# Tuning a helical minibinder against a PPOX class oxidoreductase

The surface this binder covers combines a stretch of strand, the end of a helix and several loops, with aromatic side chains among polar and charged ones. It belongs to a PPOX class F420-dependent oxidoreductase from Mycobacteriales. All structures and outcomes here are computed predictions, untested by experiment.

Target sequence: MNEQELATLASDLAKAPHIATVGTIEPDGSPQLSPVWITHDDNTVTFSTVEGRRKHTNIDRDPRISISITDSENPMRCIELRGRAVIVDDPDGDLIQRLSLAYTGSTWTEKDPEARRVIIRLTPQRLVGRS

Starting binder, 72 residues: DEDVSEESQRRFRKQLRRMRAAMPVLLYENPDQAKKLLKKEVKQLLKKGKPKKAKAMKKLYLSFKKAAENED

Predicted structure:
């Protein structure tokens, strides 16, 4: 699969509510995996997390991440995005609201009212596709 | 009649796929909202006269909840 075909697949998979897993780097270098809701804007894939959560503290220390996206209808359609993430403040929680609507059809109610939302933005530097 | 049409079955399969994609995050981060989502989906299916699909949706949710509770 060429680079353009991989980019098209990444865009297609990120536009729908598919299964996504983010990999971050623990202090000892081991991988930490967790499920995330994702969306796609331009050339970036984004997800929401909370300041202080494991994936946030890992990314703040070491911004290298991997995101695996699997088509929820066809698990043979999957892609891995690799690169360095950027952390952006989201004080109004706009991204988690958008993601909740896309994935559940409902707005998001924070379990912790003091949660501070951040956006994790990945511009992929490497795409790995599977068929 | 509507509950056996190809369109109705396609719509239900989309509901199931969305539930499968949503639940791993919901159950981890906000289990109360996961329960609310189930109740909403089951209520809508029952209102449309689709009790078999409502039962399938509830069974899917319970399987996710059981898996999350068994994680150490």
């Amino acid at each position: 699969m060429n680079e353009q075909e991989l980019a098209t697949l990444a865009s297609d998979l990120a536009k729908a509510p598919h299964i996504a897993t983010v990999g971050t780097i623990e202090p000892d270098g081991s991988p930490q995996l967790s499920p995330v809701w994702i969306t796609h804007d331009d050339n970036t894939v984004t997800f929401s997390t909370v300041e202080g959560r494991r994936k946030h503290t890992n990314i703040d220390r070491d911004p290298r991440i991997s995101i695996s996206i699997t088509d929820s209808e066809n698990p043979m359609r999957c892609i891995e995005l690799r690169g360095r993430a950027v952390i952006v403040d989201d004080p109004d929680g706009d991204l988690i609201q958008r993601l909740s609507l896309a994935y559940t059809g409902s707005t998001w109610t924070e379990k912790d009212p003091e949660a501070r939302r951040v956006i994790i933005r990945l511009t992929p530097q490497r795409l790995v596709g599977r068929s | 009649d509507e509950d056996v049409s190809e369109e109705s079955q396609r719509r239900f399969r989309k509901q199931l796929r969305r539930m499968r994609a949503a639940m791993p995050v919901l159950l981890y981060e906000n289990p109360d909202q996961a329960k609310k989502l189930l109740k909403k989906e089951v209520k809508q299916l029952l209102k449309k006269g689709k009790p078999k699909k409502a039962k399938a949706m509830k069974k899917l949710y319970l399987s996710f909840k059981k898996a999350a509770e068994n994680e150490d």

The binder's first helix runs past the target's Pro35, Trp37 and Tyr103, while the following loop and second helix meet target Thr104 and Trp108. Each variant swaps binder residues in the template, the best design so far, and replaces it only if predicted to be better.

## Glu29→Ser

Problem: Is Glu29→Ser predicted to make this binder stickier to the target?

Solution: No, less sticky. Glu29 forms salt bridges with the target's Arg53 and Arg117 and rests against its Trp108. Serine only grazes target Trp108 and Lys111. Short and neutral, it cannot pair with the arginines, which probably explains the loss.

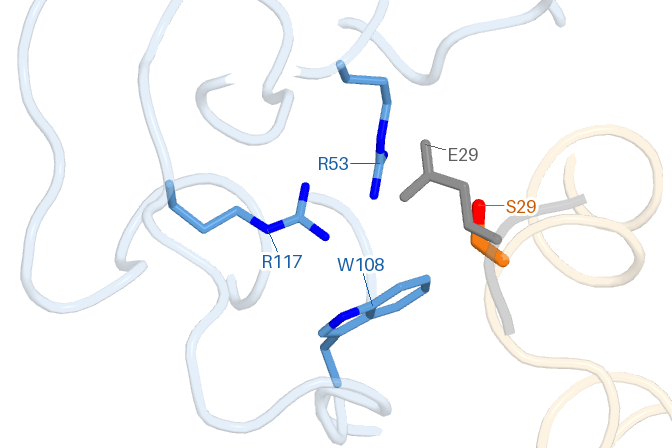
Glu29→Ser near Arg53, Trp108 and Arg117, with the old side chain gray, the new one orange and target residues blue. In every panel, a dashed line is a polar contact in that particular model; the text goes by what most predictions agree on, which may be fewer bonds.

## Arg17→Glu/Leu26→Lys

Problem: Does Arg17→Glu/Leu26→Lys disrupt the binder's modelled association with the target?

Solution: Yes, severely, leaving no reliable placement for the binder. In the template, Arg17 pairs with target Glu73, and Leu26 nestles against target Trp37, Thr104 and Trp108. The swaps could bring like charges together and bury a charge among aromatic rings, but their effects cannot be separated.

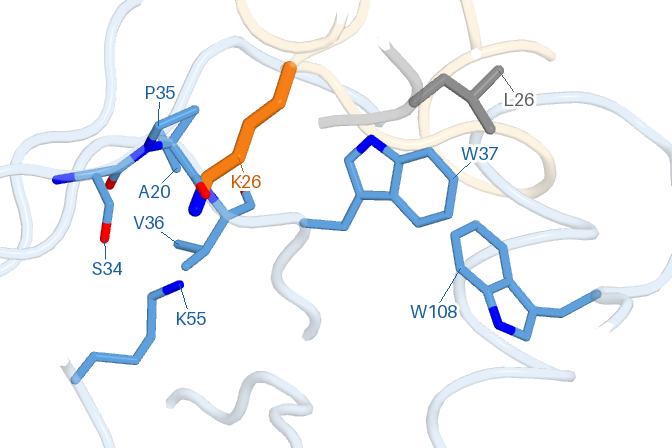
Leu26→Lys overlaid on the earlier pose, near target Pro35, Val36, Trp37 and Trp108.

## Ala22→Phe

Problem: Is Ala22→Phe expected to strengthen the binder's hold on the target?

Solution: No, predicted binding gets weaker. Ala22 touches target Tyr103. Phenylalanine adds packing with target Trp37 and Thr104, but binder Arg18 and Ala21 lose Tyr103. The ring may wedge the helix away from a closely fitting surface.

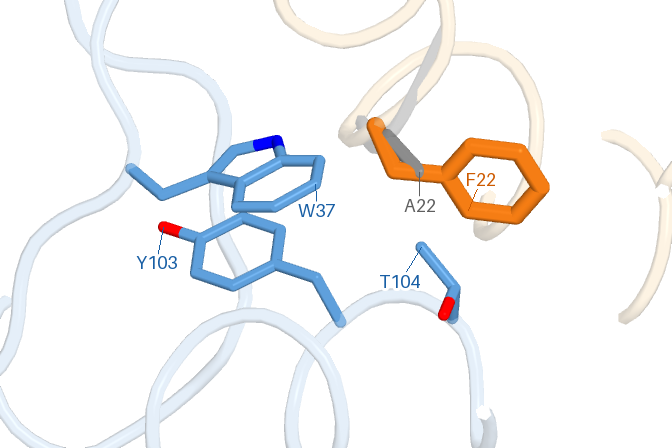
Ala22→Phe beside target Trp37, Tyr103 and Thr104.

## Val25→Ser/Leu26→Phe

Problem: Does Val25→Ser/Leu26→Phe make the modelled binder stickier?

Solution: No, far less sticky, and its position becomes uncertain. Val25 normally covers target Pro35, Val36 and Trp37, with Leu26 alongside. Serine gives up nonpolar surface and phenylalanine demands more room, so either or both could spoil this hydrophobic patch.

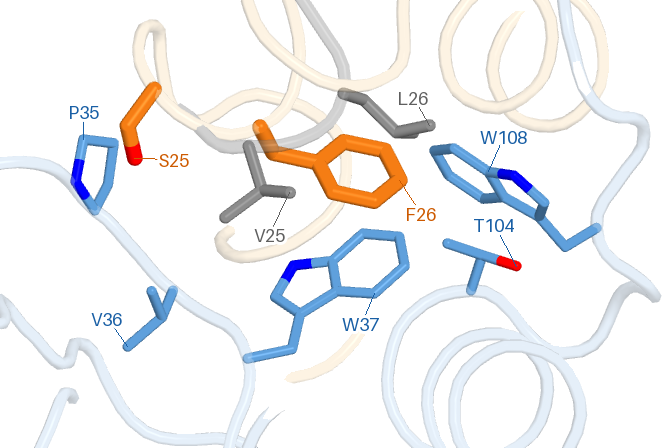
Val25→Ser/Leu26→Phe overlaid on the earlier pose, near target Pro35, Val36, Trp37, Thr104 and Trp108.

## Gln33→Met

Problem: Is Gln33→Met predicted to disrupt association with the target?

Solution: No, association is promoted. Gln33, in the second helix, hydrogen-bonds to the target backbone at Thr107 and Thr109 and touches target Trp108. Methionine gives up those bonds but keeps the tryptophan contact. A flexible nonpolar chain plausibly suits the ring better and costs less to remove from water. This variant becomes the template.

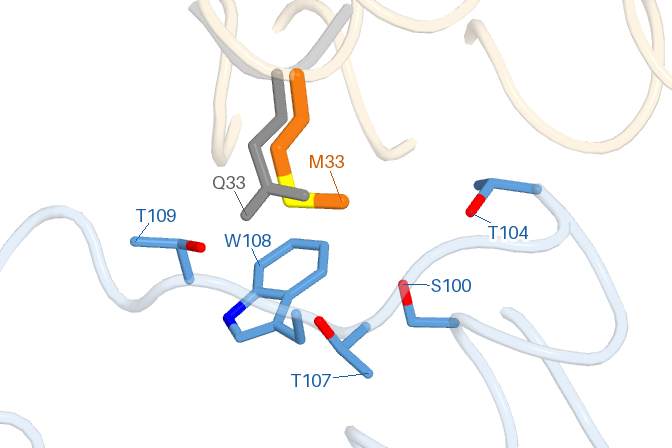
Gln33→Met near target Thr107, Trp108 and Thr109.

## Ala21→Gln/Glu29→Phe

Problem: Does Ala21→Gln/Glu29→Phe strengthen the binder's computed grip?

Solution: No, it weakens. Gln21 hydrogen-bonds to the target's Ser72 and Pro17 backbone, but lacks alanine's contact with target His18 and backbone bond to Trp37. Phe29 lies against target Pro35 and Arg53, with both salt bridges gone. Either swap could be responsible.

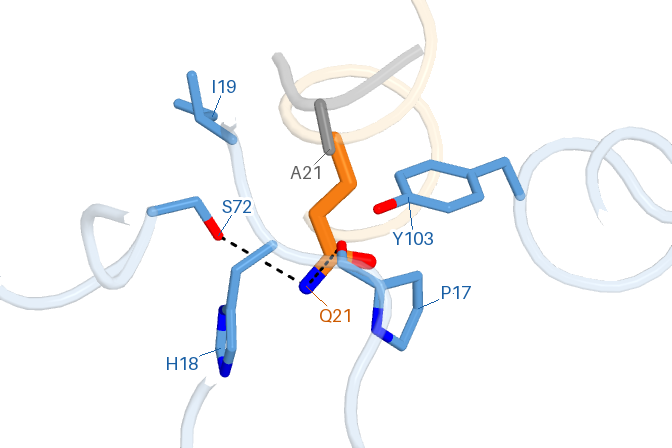
Ala21→Gln among target Pro17, His18, Ser72 and Tyr103.

## Ala21→Asp/Glu29→Asp

Problem: Should we expect Ala21→Asp/Glu29→Asp to make the binder stickier?

Solution: No, the prediction is less sticky. Asp21 reaches target Ile19 and Ser72 but leaves His18 and Tyr103. Asp29 keeps the bridge to target Arg53 and loses Arg117. A charge in alanine's place or the shorter acid could each be costly.

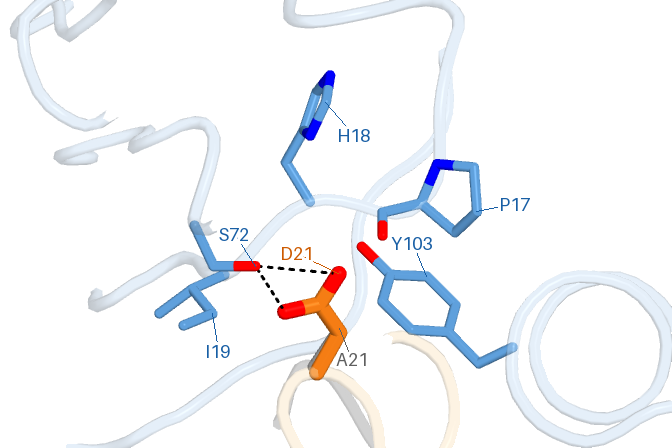
Ala21→Asp among target His18, Ile19, Ser72 and Tyr103.

## Pro24→Met

Problem: Does Pro24→Met disrupt the predicted association?

Solution: No, it promotes it. Proline touches target Ile19 and Pro35, and methionine only Pro35, though binder Lys14 and Arg17 gain contacts with the target's Ser72–Glu73 loop. Proline lacks the backbone NH that a helix uses for hydrogen bonding, so replacing it may let the first helix settle better. The template now carries Met24 and Met33.

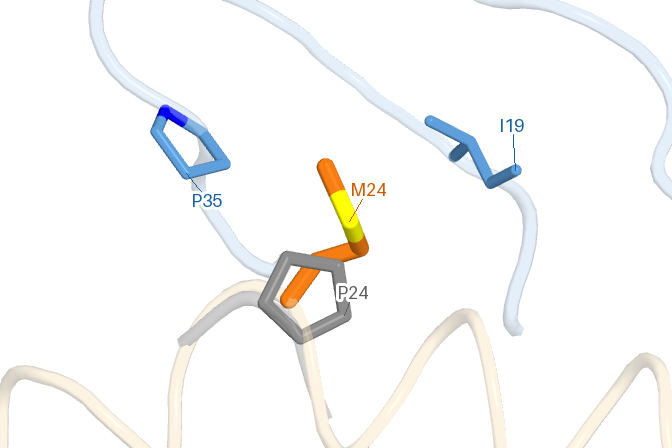
Pro24→Met beside target Ile19 and Pro35.

## Asn30→Gln

Problem: Is Asn30→Gln predicted to strengthen the hold on the target?

Solution: No, binding gets weaker in the model. Both amides, in the loop between helices, touch target Trp108 and hydrogen-bond to the Thr109 backbone. Glutamine also reaches target Lys111, while binder Met33 loses Thr109. These small shifts offer no clear explanation.

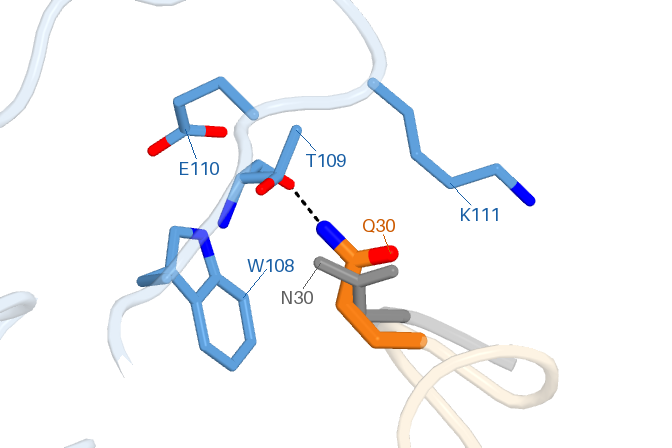
Asn30→Gln near target Trp108, Thr109 and Lys111.

## Arg17→Ala

Problem: Does Arg17→Ala make the binder stickier in the prediction?

Solution: No, about equally sticky. Alanine still touches target Ser72 and Glu73, but without arginine's hydrogen bond and salt bridge. Binder Ala21 gains contact with target His18 and Ile19, which may compensate. The salt bridge appears dispensable.

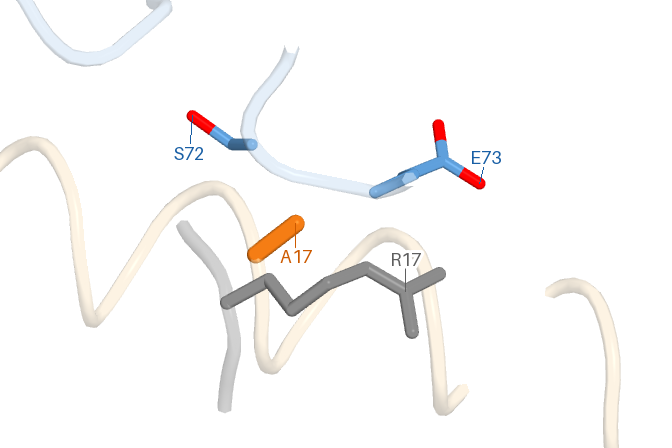
Arg17→Ala beside target Ser72 and Glu73.

## Tyr28→Phe/Glu71→Met

Problem: Is Tyr28→Phe/Glu71→Met expected to disrupt association?

Solution: No, predicted association is essentially unaffected. Neither position, in the first and third helices respectively, makes lasting contact with the target before or after, so the added nonpolar character probably has little to act on.

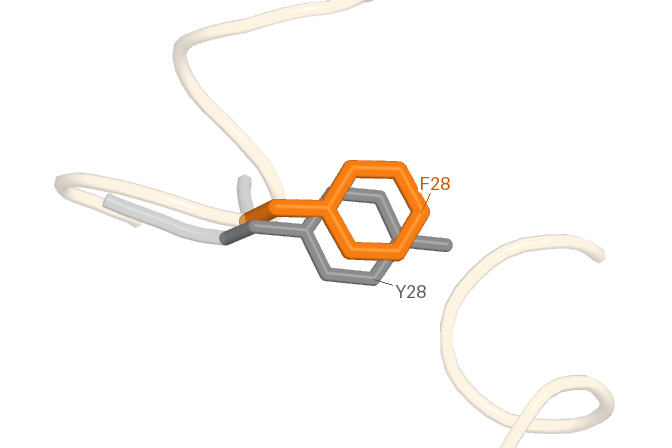
Tyr28→Phe, with no target residue close enough to be drawn.

## Lys40→Arg

Problem: Does Lys40→Arg strengthen the modelled hold?

Solution: No, it stays roughly where it was. Lysine, in the second helix, only brushes the target from Thr104 to Ser106. Arginine hydrogen-bonds to target Ser106 and the Thr104 backbone, while binder Arg17 loses its salt bridge. The new bonds may merely replace bonds to water.

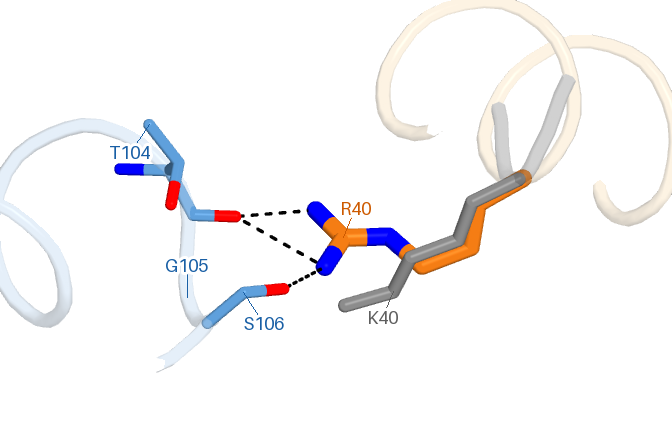
Lys40→Arg near target Thr104, Gly105 and Ser106.

## Val25→Ile

Problem: Is Val25→Ile predicted to make the binder stickier?

Solution: No, less sticky. Isoleucine covers the same target residues, Pro35, Val36 and Trp37, but binder Ala22 loses its backbone bond to Trp37 and Met33 leaves target Thr109. One extra carbon seems enough to disturb the fit.

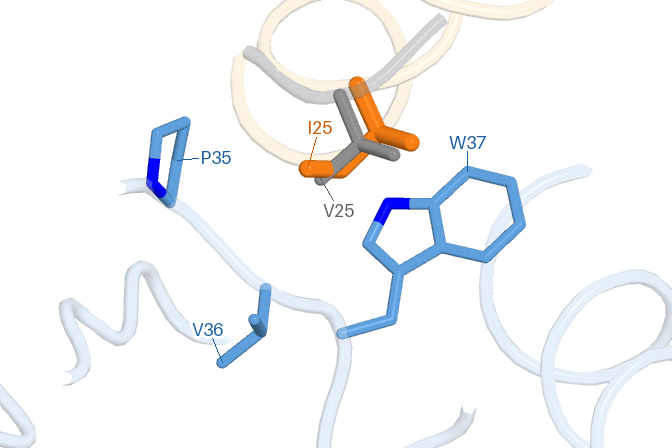
Val25→Ile against target Pro35, Val36 and Trp37.

## Arg18→Lys

Problem: Does Arg18→Lys disrupt the computed association?

Solution: No, it is about the same. Both side chains lean on target Pro17, suggesting that a long, positively charged chain of either kind serves here.

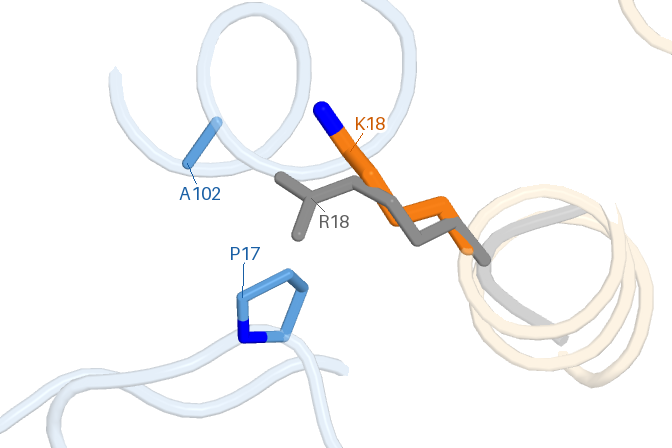
Arg18→Lys near target Pro17 and Ala102.

## Met33→Lys

Problem: Does Met33→Lys strengthen predicted binding?

Solution: No, it gets much weaker. Methionine packs with target Trp108 and Thr109. Lysine keeps Trp108 and hydrogen-bonds to target Thr104, Ser106 and the Thr107 backbone. Those bonds probably fail to repay the cost of partly burying a charge.

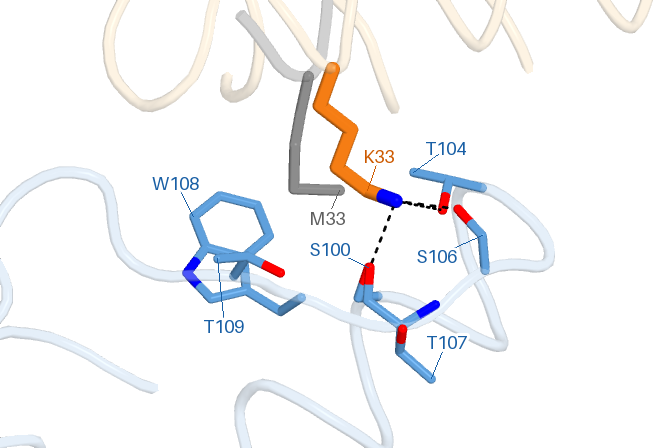
Met33→Lys among target Thr104, Ser106, Thr107 and Trp108.

## Arg11→Ala/Lys40→Arg

Problem: Does Arg11→Ala/Lys40→Arg make the modelled binder stickier?

Solution: No, about equally sticky. Position 11 has no persistent target contact with either side chain, and Arg40 again bonds to target Thr104 and Ser106. Since Lys40→Arg alone changes little, Arg11 also looks expendable.

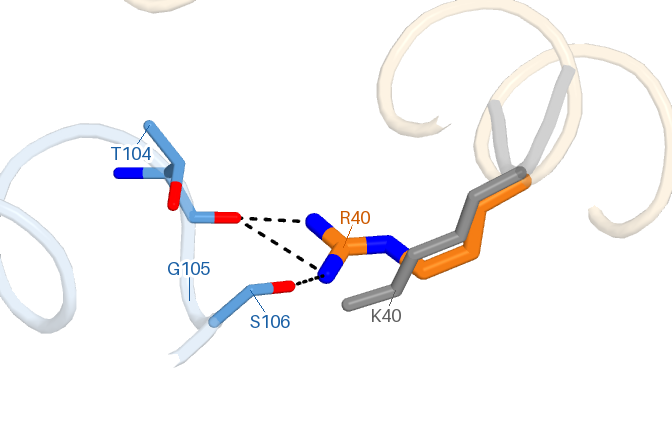
Lys40→Arg beside target Thr104, Gly105 and Ser106.

## Ala22→Tyr

Problem: Is Ala22→Tyr predicted to disrupt association?

Solution: Yes, association is disrupted. Tyrosine spreads over target Trp37, Tyr103 and Thr104, but binder residues 21 and 22 both lose their backbone bonds to Trp37, and Ala21 leaves Tyr103. As with phenylalanine, the ring seems too bulky for alanine's place.

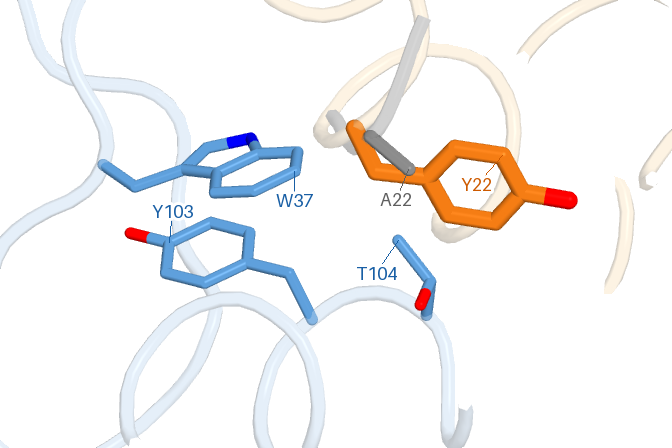
Ala22→Tyr beside target Trp37, Tyr103 and Thr104.

## Met33→Phe

Problem: Is Met33→Phe expected to strengthen the binder's hold?

Solution: No, predicted binding gets far weaker. Phenylalanine keeps target Trp108 and trades Thr109 for Ser106. That modest change hardly explains so large a drop, though a rigid ring may fit poorly where methionine can bend.

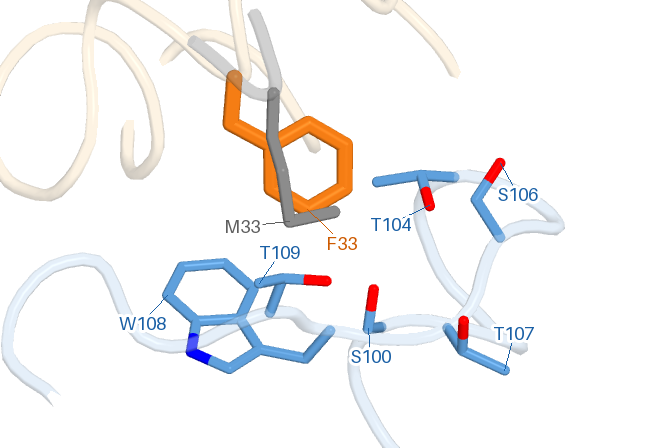
Met33→Phe near target Ser106, Trp108 and Thr109.

## Met24→Tyr/Asn30→Gln

Problem: Is Met24→Tyr/Asn30→Gln predicted to make the binder stickier?

Solution: Yes, stickier. Where methionine touches only target Pro35, tyrosine also covers Ile19 and Ala20 and hydrogen-bonds to target Thr21. Gln30 again adds target Lys111, and binder Arg13 gains a salt bridge to target Glu73. Because Asn30→Gln alone does worse on this template, the gain points to Tyr24, at least alongside Gln30. Both swaps are kept.

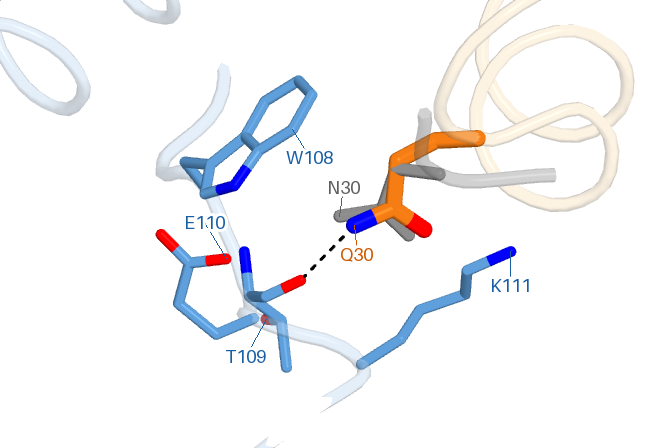
Asn30→Gln beside target Trp108, Thr109 and Lys111.

## What this target wants from a binder

The best design carries Pro24→Tyr/Asn30→Gln/Gln33→Met. It has a confidently modelled interface and is predicted to bind far better than the starting binder.

Final sequence: DEDVSEESQRRFRKQLRRMRAAMYVLLYEQPDMAKKLLKKEVKQLLKKGKPKKAKAMKKLYLSFKKAAENED

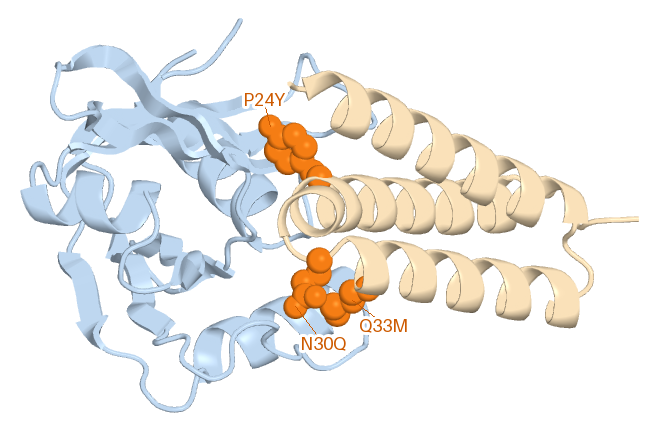
The final complex, with the target pale blue, the binder pale orange and side chains that differ from the start as orange spheres.

The predictions favor a compact nonpolar center on the binder: alanine at 22 against target Tyr103, and valine at 25 over target Pro35 to Trp37. Ala21 and Leu26 complete it and look worth keeping, although they change only in paired swaps.

Around that center, the models prefer tyrosine at binder position 24, where it spans the target strand from Ile19 to Thr21, and glutamate at 29, facing target Arg53. Position 33 does best with methionine, flexible and uncharged, against target Trp108. Binder positions 11, 17, 18, 28, 40 and 71 tolerate the mild swaps tried, and glutamine at 30 shows no benefit alone.

The predictions argue against rings at binder positions 22 and 33, lysine at 33, extra bulk at 25, proline at 24 and losing the acid at 29. On this surface, additional hydrogen bonds do not reliably help, and matching each side chain to the available space appears to matter more.